User: The target is a Mor transcription activator domain-containing protein.

Target sequence: MQFENVQDYLPECVQTIVDVIGLPATEKLVRAFGGFSFQFSRSKTYFDRLRDILGQEDAVKLQQFMDRSEVYIPRCEVALRMLRNQKLYADFCYLTQHERLSGRLAILQLCQKYQVSDRTAWDVVRAFQRQRNYTKATLF

Starting minibinder: MRPSPARRRRQRRRARALRRRLRELAEDDEVTYQELLDVLWSGALRISQADFVELVDYIGELMAERARR

A model of the two together, with the target as the first chain:
Amino acid sequence: MQFENVQDYLPECVQTIVDVIGLPATEKLVRAFGGFSFQFSRSKTYFDRLRDILGQEDAVKLQQFMDRSEVYIPRCEVALRMLRNQKLYADFCYLTQHERLSGRLAILQLCQKYQVSDRTAWDVVRAFQRQRNYTKATLF
Amino acid sequence: MRPSPARRRRQRRRARALRRRLRELAEDDEVTYQELLDVLWSGALRISQADFVELVDYIGELMAERARR
Repeated sequence: MQFENVQDYLPECVQTIVDVIGLPATEKLVRAFGGFSFQFSRSKTYFDRLRDILGQEDAVKLQQFMDRSEVYIPRCEVALRMLRNQKLYADFCYLTQHERLSGRLAILQLCQKYQVSDRTAWDVVRAFQRQRNYTKATLF
Repeated sequence: MRPSPARRRRQRRRARALRRRLRELAEDDEVTYQELLDVLWSGALRISQADFVELVDYIGELMAERARR
């Protein structure tokens, strides 16, 4: 939890994909194809699907790196939830510190953006705030 | 998972490198708060949750410092 990172919950093959196209694009790939075997062939059908999800540049990079391989893409549900929670927390800080929204208004926007309940959004924010407070306390 | 001493050292090095990159990017007045968050996000895979939280705070500090100039 406090000392965990997302890579602990990502299979090595997915971590390799992150090295090629970066984490944001890899997240899109896993959300679209998690649980399926993807054929990185020169087939127009597979490449068009890849391009639609990742955009031209990242699709070309990944296709060239994986050329002619077939790879099972894991669902990565724990890792994806951790990434969502990190994004939610960073957005909360942005909305409250930069946009000066109240915590309540920030949570309302985050519930809509991340499709979670207000209880879930508050649980996420509180967990990161506890981590922040713990780190400060250990400095004294 | 098993947080070995060597693994913890690698995580801290990555977090320090990311901190330096965020500082360098923030020197450009055209780089937005959201763009700094996006850069943090791109590096978040291989750092600890504790370092992630610290870097979120650091981005806020960088923007506040820049706004006072």

Expert: All structures and changes in binding discussed here are computed predictions, not experimental observations.

User: The first step is F52L, in the binder's third helix. What does it do?

Expert: It is predicted to be neutral, so the starting design remains the running best. Phe52 rests against the target's Gln86 and Phe128, while the smaller leucine reaches only Gln86. Binder Asp57 gains a salt bridge to target Lys136, which may offset the loss.

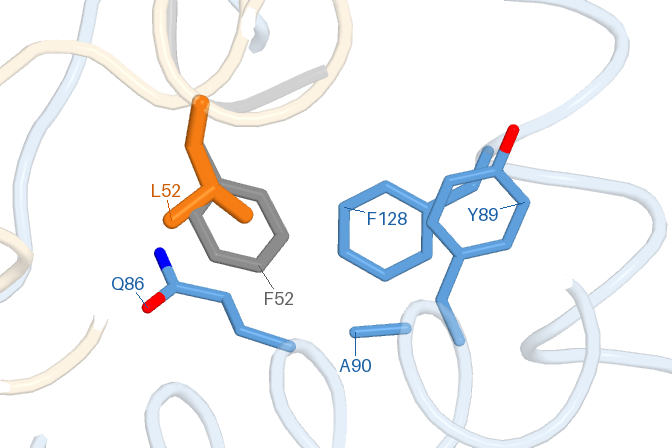
F52L with the old side chain in gray, the new one in orange, and target Gln86, Tyr89, Ala90 and Phe128 in blue. In every panel, a dashed line is a polar contact in that particular model; some don't hold up in repeat predictions, and the text doesn't count them.

User: What about L37D, in the second helix?

Expert: The prediction is strongly deleterious. Leu37 lies against the target's Tyr94, and with aspartate the binder cannot be placed reliably. Burying a charge against that aromatic ring is probably costly.

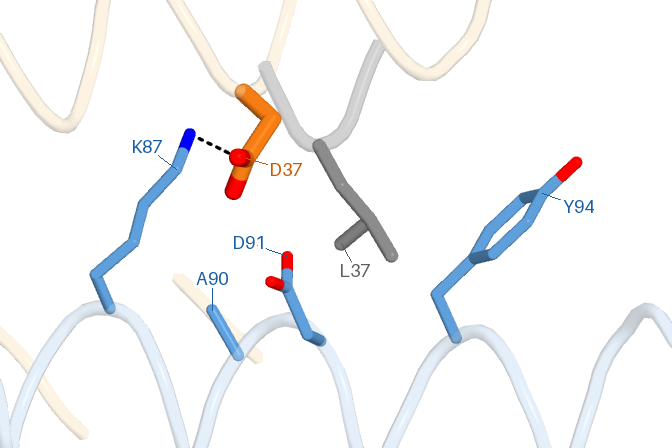
L37D beside target Lys87, Ala90, Asp91 and Tyr94.

User: And Y33E/D57S?

Expert: This pair is predicted to be strongly deleterious. Tyr33, in the second helix, meets target Tyr94 and His98, and Asp57, in the third, forms a salt bridge with target Arg132. The edits remove both the ring and that acid, but the resulting pose is too uncertain to show which matters more.

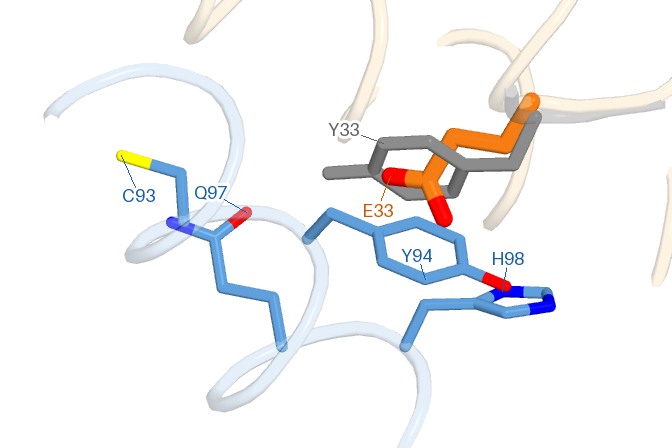
Y33E near target Cys93, Tyr94, Gln97 and His98, with the variant overlaid on the earlier pose.

User: How does F52Y/V53F fare?

Expert: It is predicted to be deleterious. Tyr52 hydrogen-bonds to the backbone of target Gln86 and trades Phe128 for Ala90. Phe53 keeps valine's contacts with target Phe128 and Arg132 and adds Gln86 and Tyr89. However, the binder's loop between its second and third helices loses contacts with target Phe3 and Gln7, so the added bulk may unsettle it.

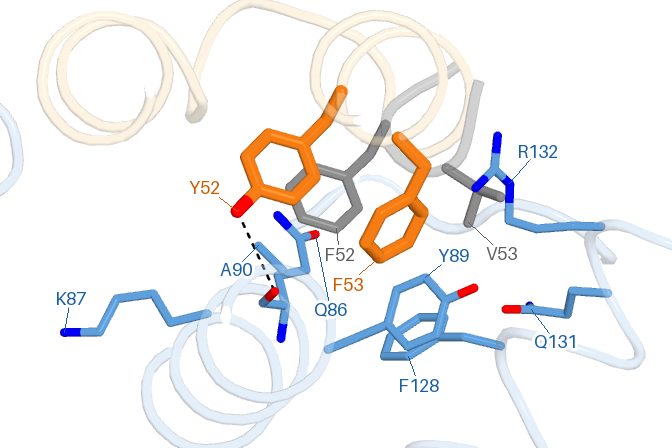
F52Y/V53F among target Gln86, Tyr89, Ala90, Phe128 and Arg132.

User: What happens with R46E/D57N?

Expert: The predicted effect is strongly deleterious. Arg46, in that loop, lies along target Gln7 and pairs with Asp19, whereas glutamate only grazes Asn5 and Gln7. Asn57 hydrogen-bonds to target Tyr89 but cannot keep the salt bridge to Arg132. Binder Leu45 and Ala50 also lose their backbone hydrogen bonds to target Gln7 and Gln2. Either edit could be responsible.

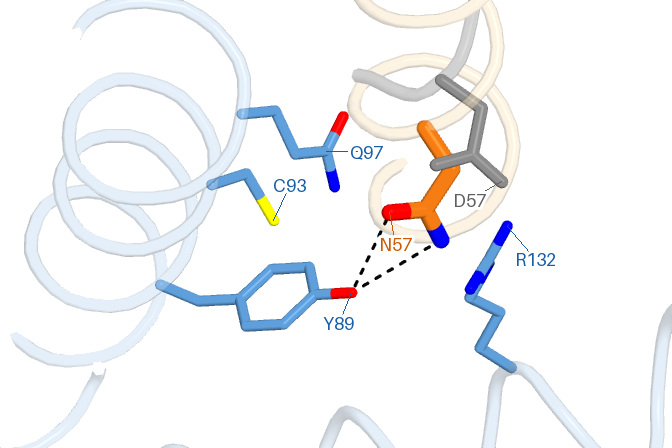
D57N beside target Tyr89, Cys93, Gln97 and Arg132.

User: What of L37Q/L45Q?

Expert: Together they are predicted to be deleterious. Gln37 gives up leucine's contact with target Tyr94. In the loop, Leu45 nestles among target Val6, Gln7, Leu10 and Val18 and makes a backbone hydrogen bond with Gln7, while Gln45 bonds to the backbone of Ala79 instead. The binder shifts, and its Arg46 parts from target Asp19. Polar amides seem poor substitutes for these leucines, though their effects are not separated.

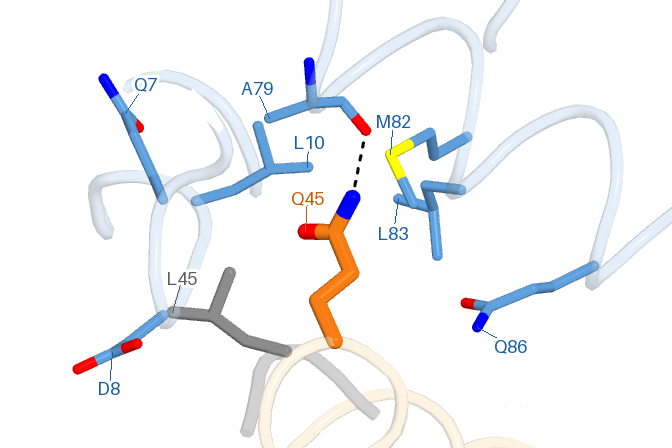
L45Q near target Gln7, Leu10, Ala79 and Leu83, with the old binder overlaid on the new pose.

User: And A44L, in the same loop?

Expert: A44L is predicted to be beneficial and becomes the running best. Alanine hardly reaches target Gln86, while leucine settles against both Gln86 and Leu83, plausibly covering nonpolar surface that was left open. Binder Arg2 and Phe52 gain contacts with target Phe3 and Tyr89, respectively, although binder Leu45 loses target Leu10.

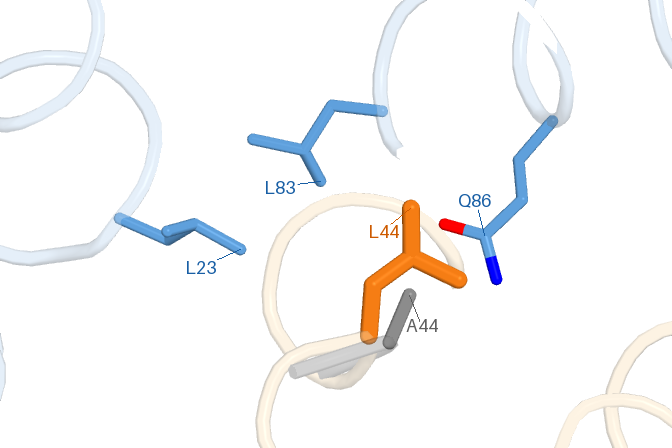
A44L with target Leu23, Leu83 and Gln86.

User: What does Y33E/F52I do on that background?

Expert: It is predicted to be strongly deleterious. The rings that met target Tyr94 and His98 (from Tyr33) and Gln86, Tyr89 and Phe128 (from Phe52) are gone, and no dependable pose emerges. Glu33 is a suspect because it appears in an earlier deleterious pair, but isoleucine may contribute too.

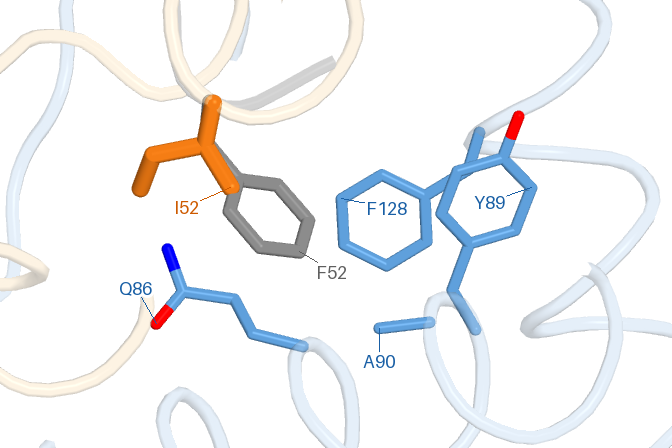
F52I near target Gln86, Tyr89, Ala90 and Phe128, with the variant overlaid on the earlier pose.

User: How about R46V?

Expert: The prediction is neutral, and the edit is not carried forward. Valine loses arginine's contact with target Gln7 and its salt bridge to Asp19. In exchange, its backbone hydrogen-bonds to target Asn5, and binder Gln49 gains a backbone bond with target Gln2. The salt bridge therefore looks dispensable, at least when other bonds replace it.

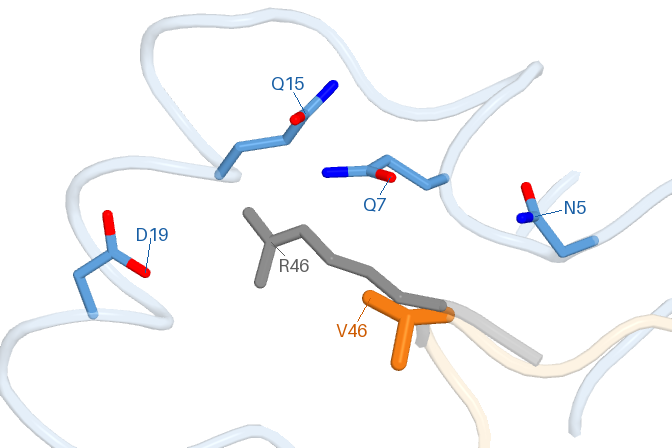
R46V with target Asn5, Gln7, Gln15 and Asp19.

User: And D57N/G60Y, both in the third helix?

Expert: That combination is predicted to be strongly deleterious. Asn57 still touches target Arg132 but forms no salt bridge. Tyr60 leans on target Gln97, which glycine scarcely reaches, yet binder Tyr33 loses target His98 and binder Leu45 loses its backbone bond with target Gln7. The missing charge, the new bulk or both could be at fault.

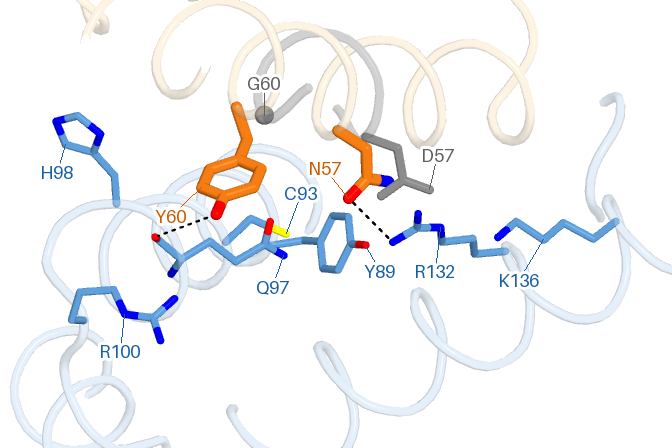
D57N/G60Y near target Tyr89, Gln97, His98 and Arg132.

User: What comes of R8Q/Y33W?

Expert: This step is predicted to be beneficial, and both edits join Leu44 in the running best. Trp33 keeps tyrosine's contacts with target Tyr94 and His98 and extends to Gln97. In the first helix, Arg8 touches target Phe3, whereas Gln8 has no lasting partner. Binder Leu37 gains target Ala90, and binder Leu44 gains target Val6 and Leu23. The broader ring is a plausible cause, but the edits are not tested apart.

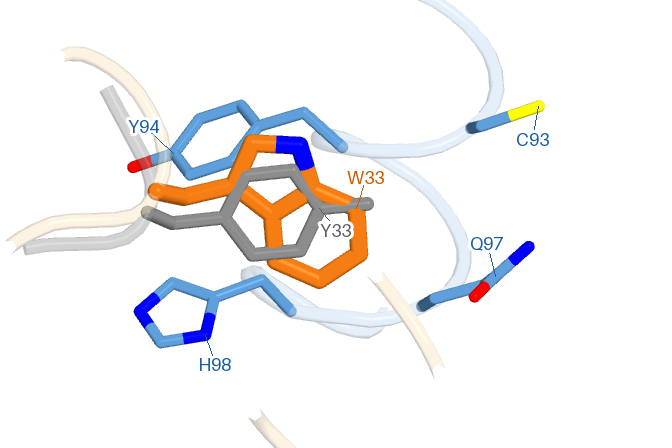
Y33W against target Cys93, Tyr94, Gln97 and His98.

User: What about W33K/V56I?

Expert: A strongly deleterious effect is predicted. Of tryptophan's target partners, Lys33 retains only Tyr94. In the third helix, Val56 fits against target Tyr89, Ala90 and Cys93, and isoleucine loses Tyr89 despite being larger. The binder's hydrogen bonds from Arg7 to target Asn5 and from Leu45 to target Gln7 also disappear.

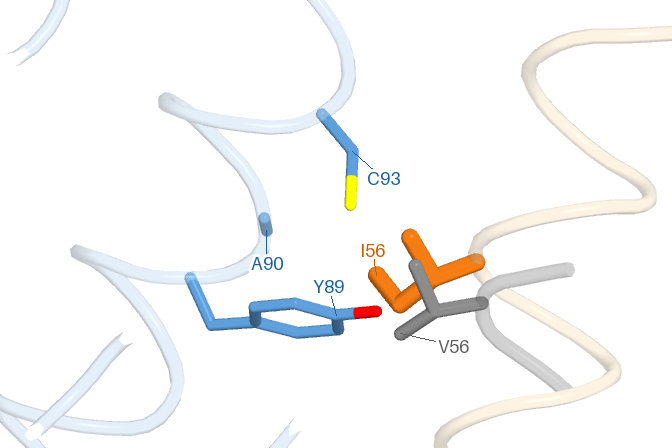
V56I beside target Tyr89, Ala90 and Cys93.

User: And E54R, in the third helix?

Expert: It is predicted to be neutral, leaving the running best unchanged. Glutamate and arginine both touch target Thr135, which suggests that this contact does not depend on charge.

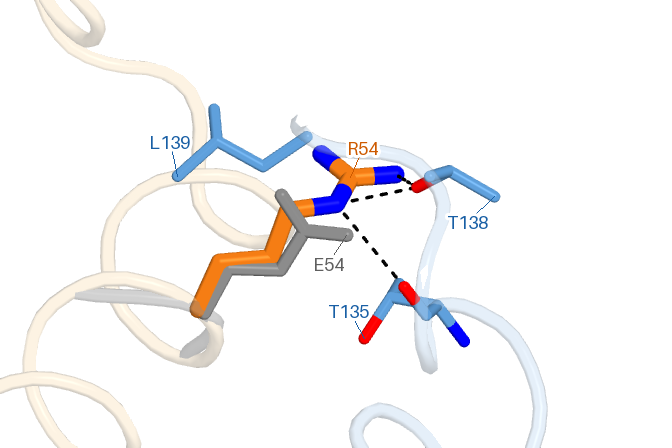
E54R near target Thr135, Thr138 and Leu139.

User: What does W33K do alone?

Expert: Alone it is predicted to be deleterious. Lysine again keeps target Tyr94 but loses Gln97 and His98, presumably because a slender chain cannot cover what a flat ring does. The drop is smaller than for W33K/V56I, suggesting that Ile56 adds a cost when Lys33 is present.

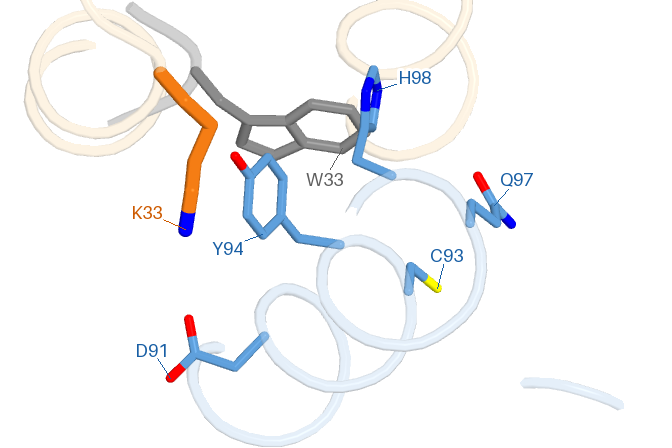
W33K with target Asp91, Tyr94, Gln97 and His98.

User: How does L45V/Q49N turn out?

Expert: Shortening both side chains is predicted to be deleterious. Val45 keeps target Val6 and the backbone bond with Gln7, trading Val18 for Leu10 and Leu23. At the start of the third helix, Gln49 lies against target Met1, Gln2, Glu4 and Met82. Asparagine loses that packing, though it keeps the backbone bond with Glu4 and hydrogen-bonds to Gln86. Its shorter reach may matter, but valine could share the blame.

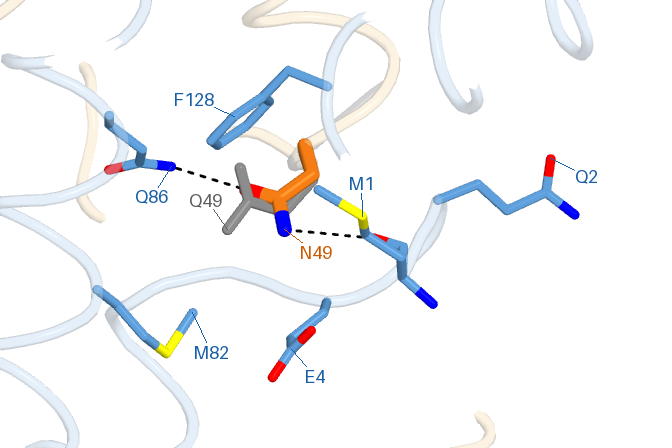
Q49N, from L45V/Q49N, among target Met1, Gln2, Glu4, Met82 and Gln86.

User: And L44G/Q49N?

Expert: Here the prediction is strongly deleterious. Glycine loses leucine's contacts with target Val6 and Leu23 and only brushes Gln86. Asn49 now lacks even the backbone bond with target Glu4, and the binder's Arg2 and Pro3 leave target Phe3. This fits a need for bulk at position 44, although glycine's flexibility and the asparagine may also contribute.

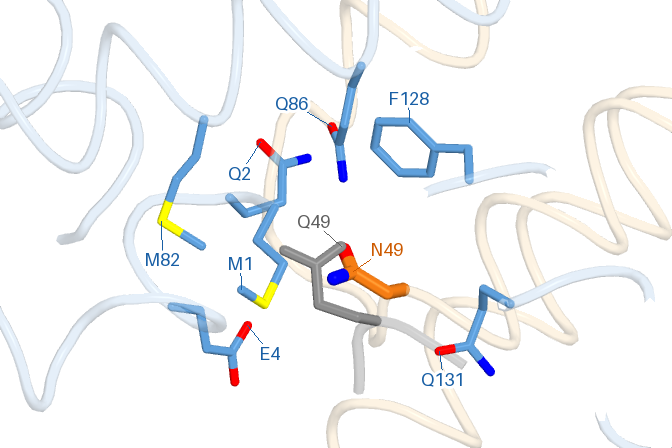
Q49N, from L44G/Q49N, near target Glu4, Gln86, Phe128 and Gln131.

User: What about W33F?

Expert: It is predicted to be deleterious. Phenylalanine keeps target Tyr94 and His98 but falls short of Gln97. As with W33K, binder Leu37 loses target Ala90, and binder Leu44 trades target Val6 and Leu23 for Leu83. Tryptophan's size thus seems to help seat the binder in a way that a smaller ring does not.

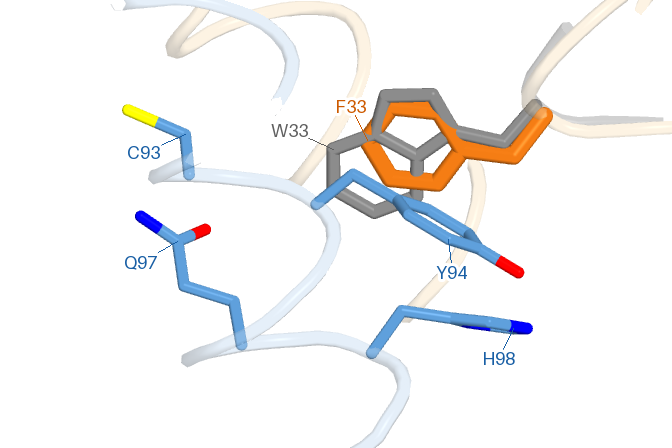
W33F against target Cys93, Tyr94, Gln97 and His98.

User: Which design is best overall?

Expert: The one carrying R8Q/Y33W/A44L. It is predicted to be a large improvement on the start, and its modelled interface is confident.

Final sequence: MRPSPARQRRQRRRARALRRRLRELAEDDEVTWQELLDVLWSGLLRISQADFVELVDYIGELMAERARR

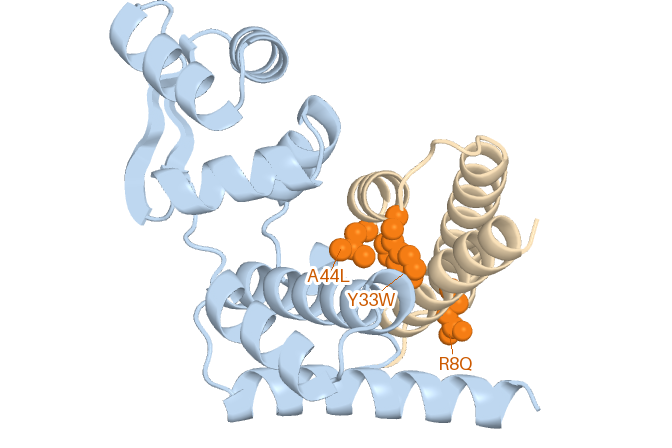
The final complex, with the target in pale blue, the binder in pale orange and the side chains that differ from the start as orange spheres.

User: What does this target want from a binder?

Expert: The predictions favor a broad aromatic at binder position 33, with tryptophan spanning target Tyr94, Gln97 and His98, and a nonpolar residue such as leucine at 37, near target Ala90. In the loop they favor a leucine at 44, against target Val6, Leu23 and Gln86. These positions have the clearest support, from single edits.

Paired edits argue more tentatively for keeping binder Leu45 against target Val6 and Val18, the long Gln49 against the target's N-terminus and Met82, compact valines at 53 and 56, and an acid at 57 facing target Arg132. The backbone hydrogen bonds from binder positions 45, 49 and 50 to target Gln7, Glu4 and Gln2 also look worth preserving. There is some freedom at binder positions 46, 52 and 54, where valine, leucine and arginine, respectively, are predicted to be neutral.

The predictions disfavor a charge or a smaller ring at 33, aspartate at 37, combinations that shrink 44, 45 and 49 or make the leucines polar, and pairs that remove the acid at 57 or add aromatic bulk to the third helix.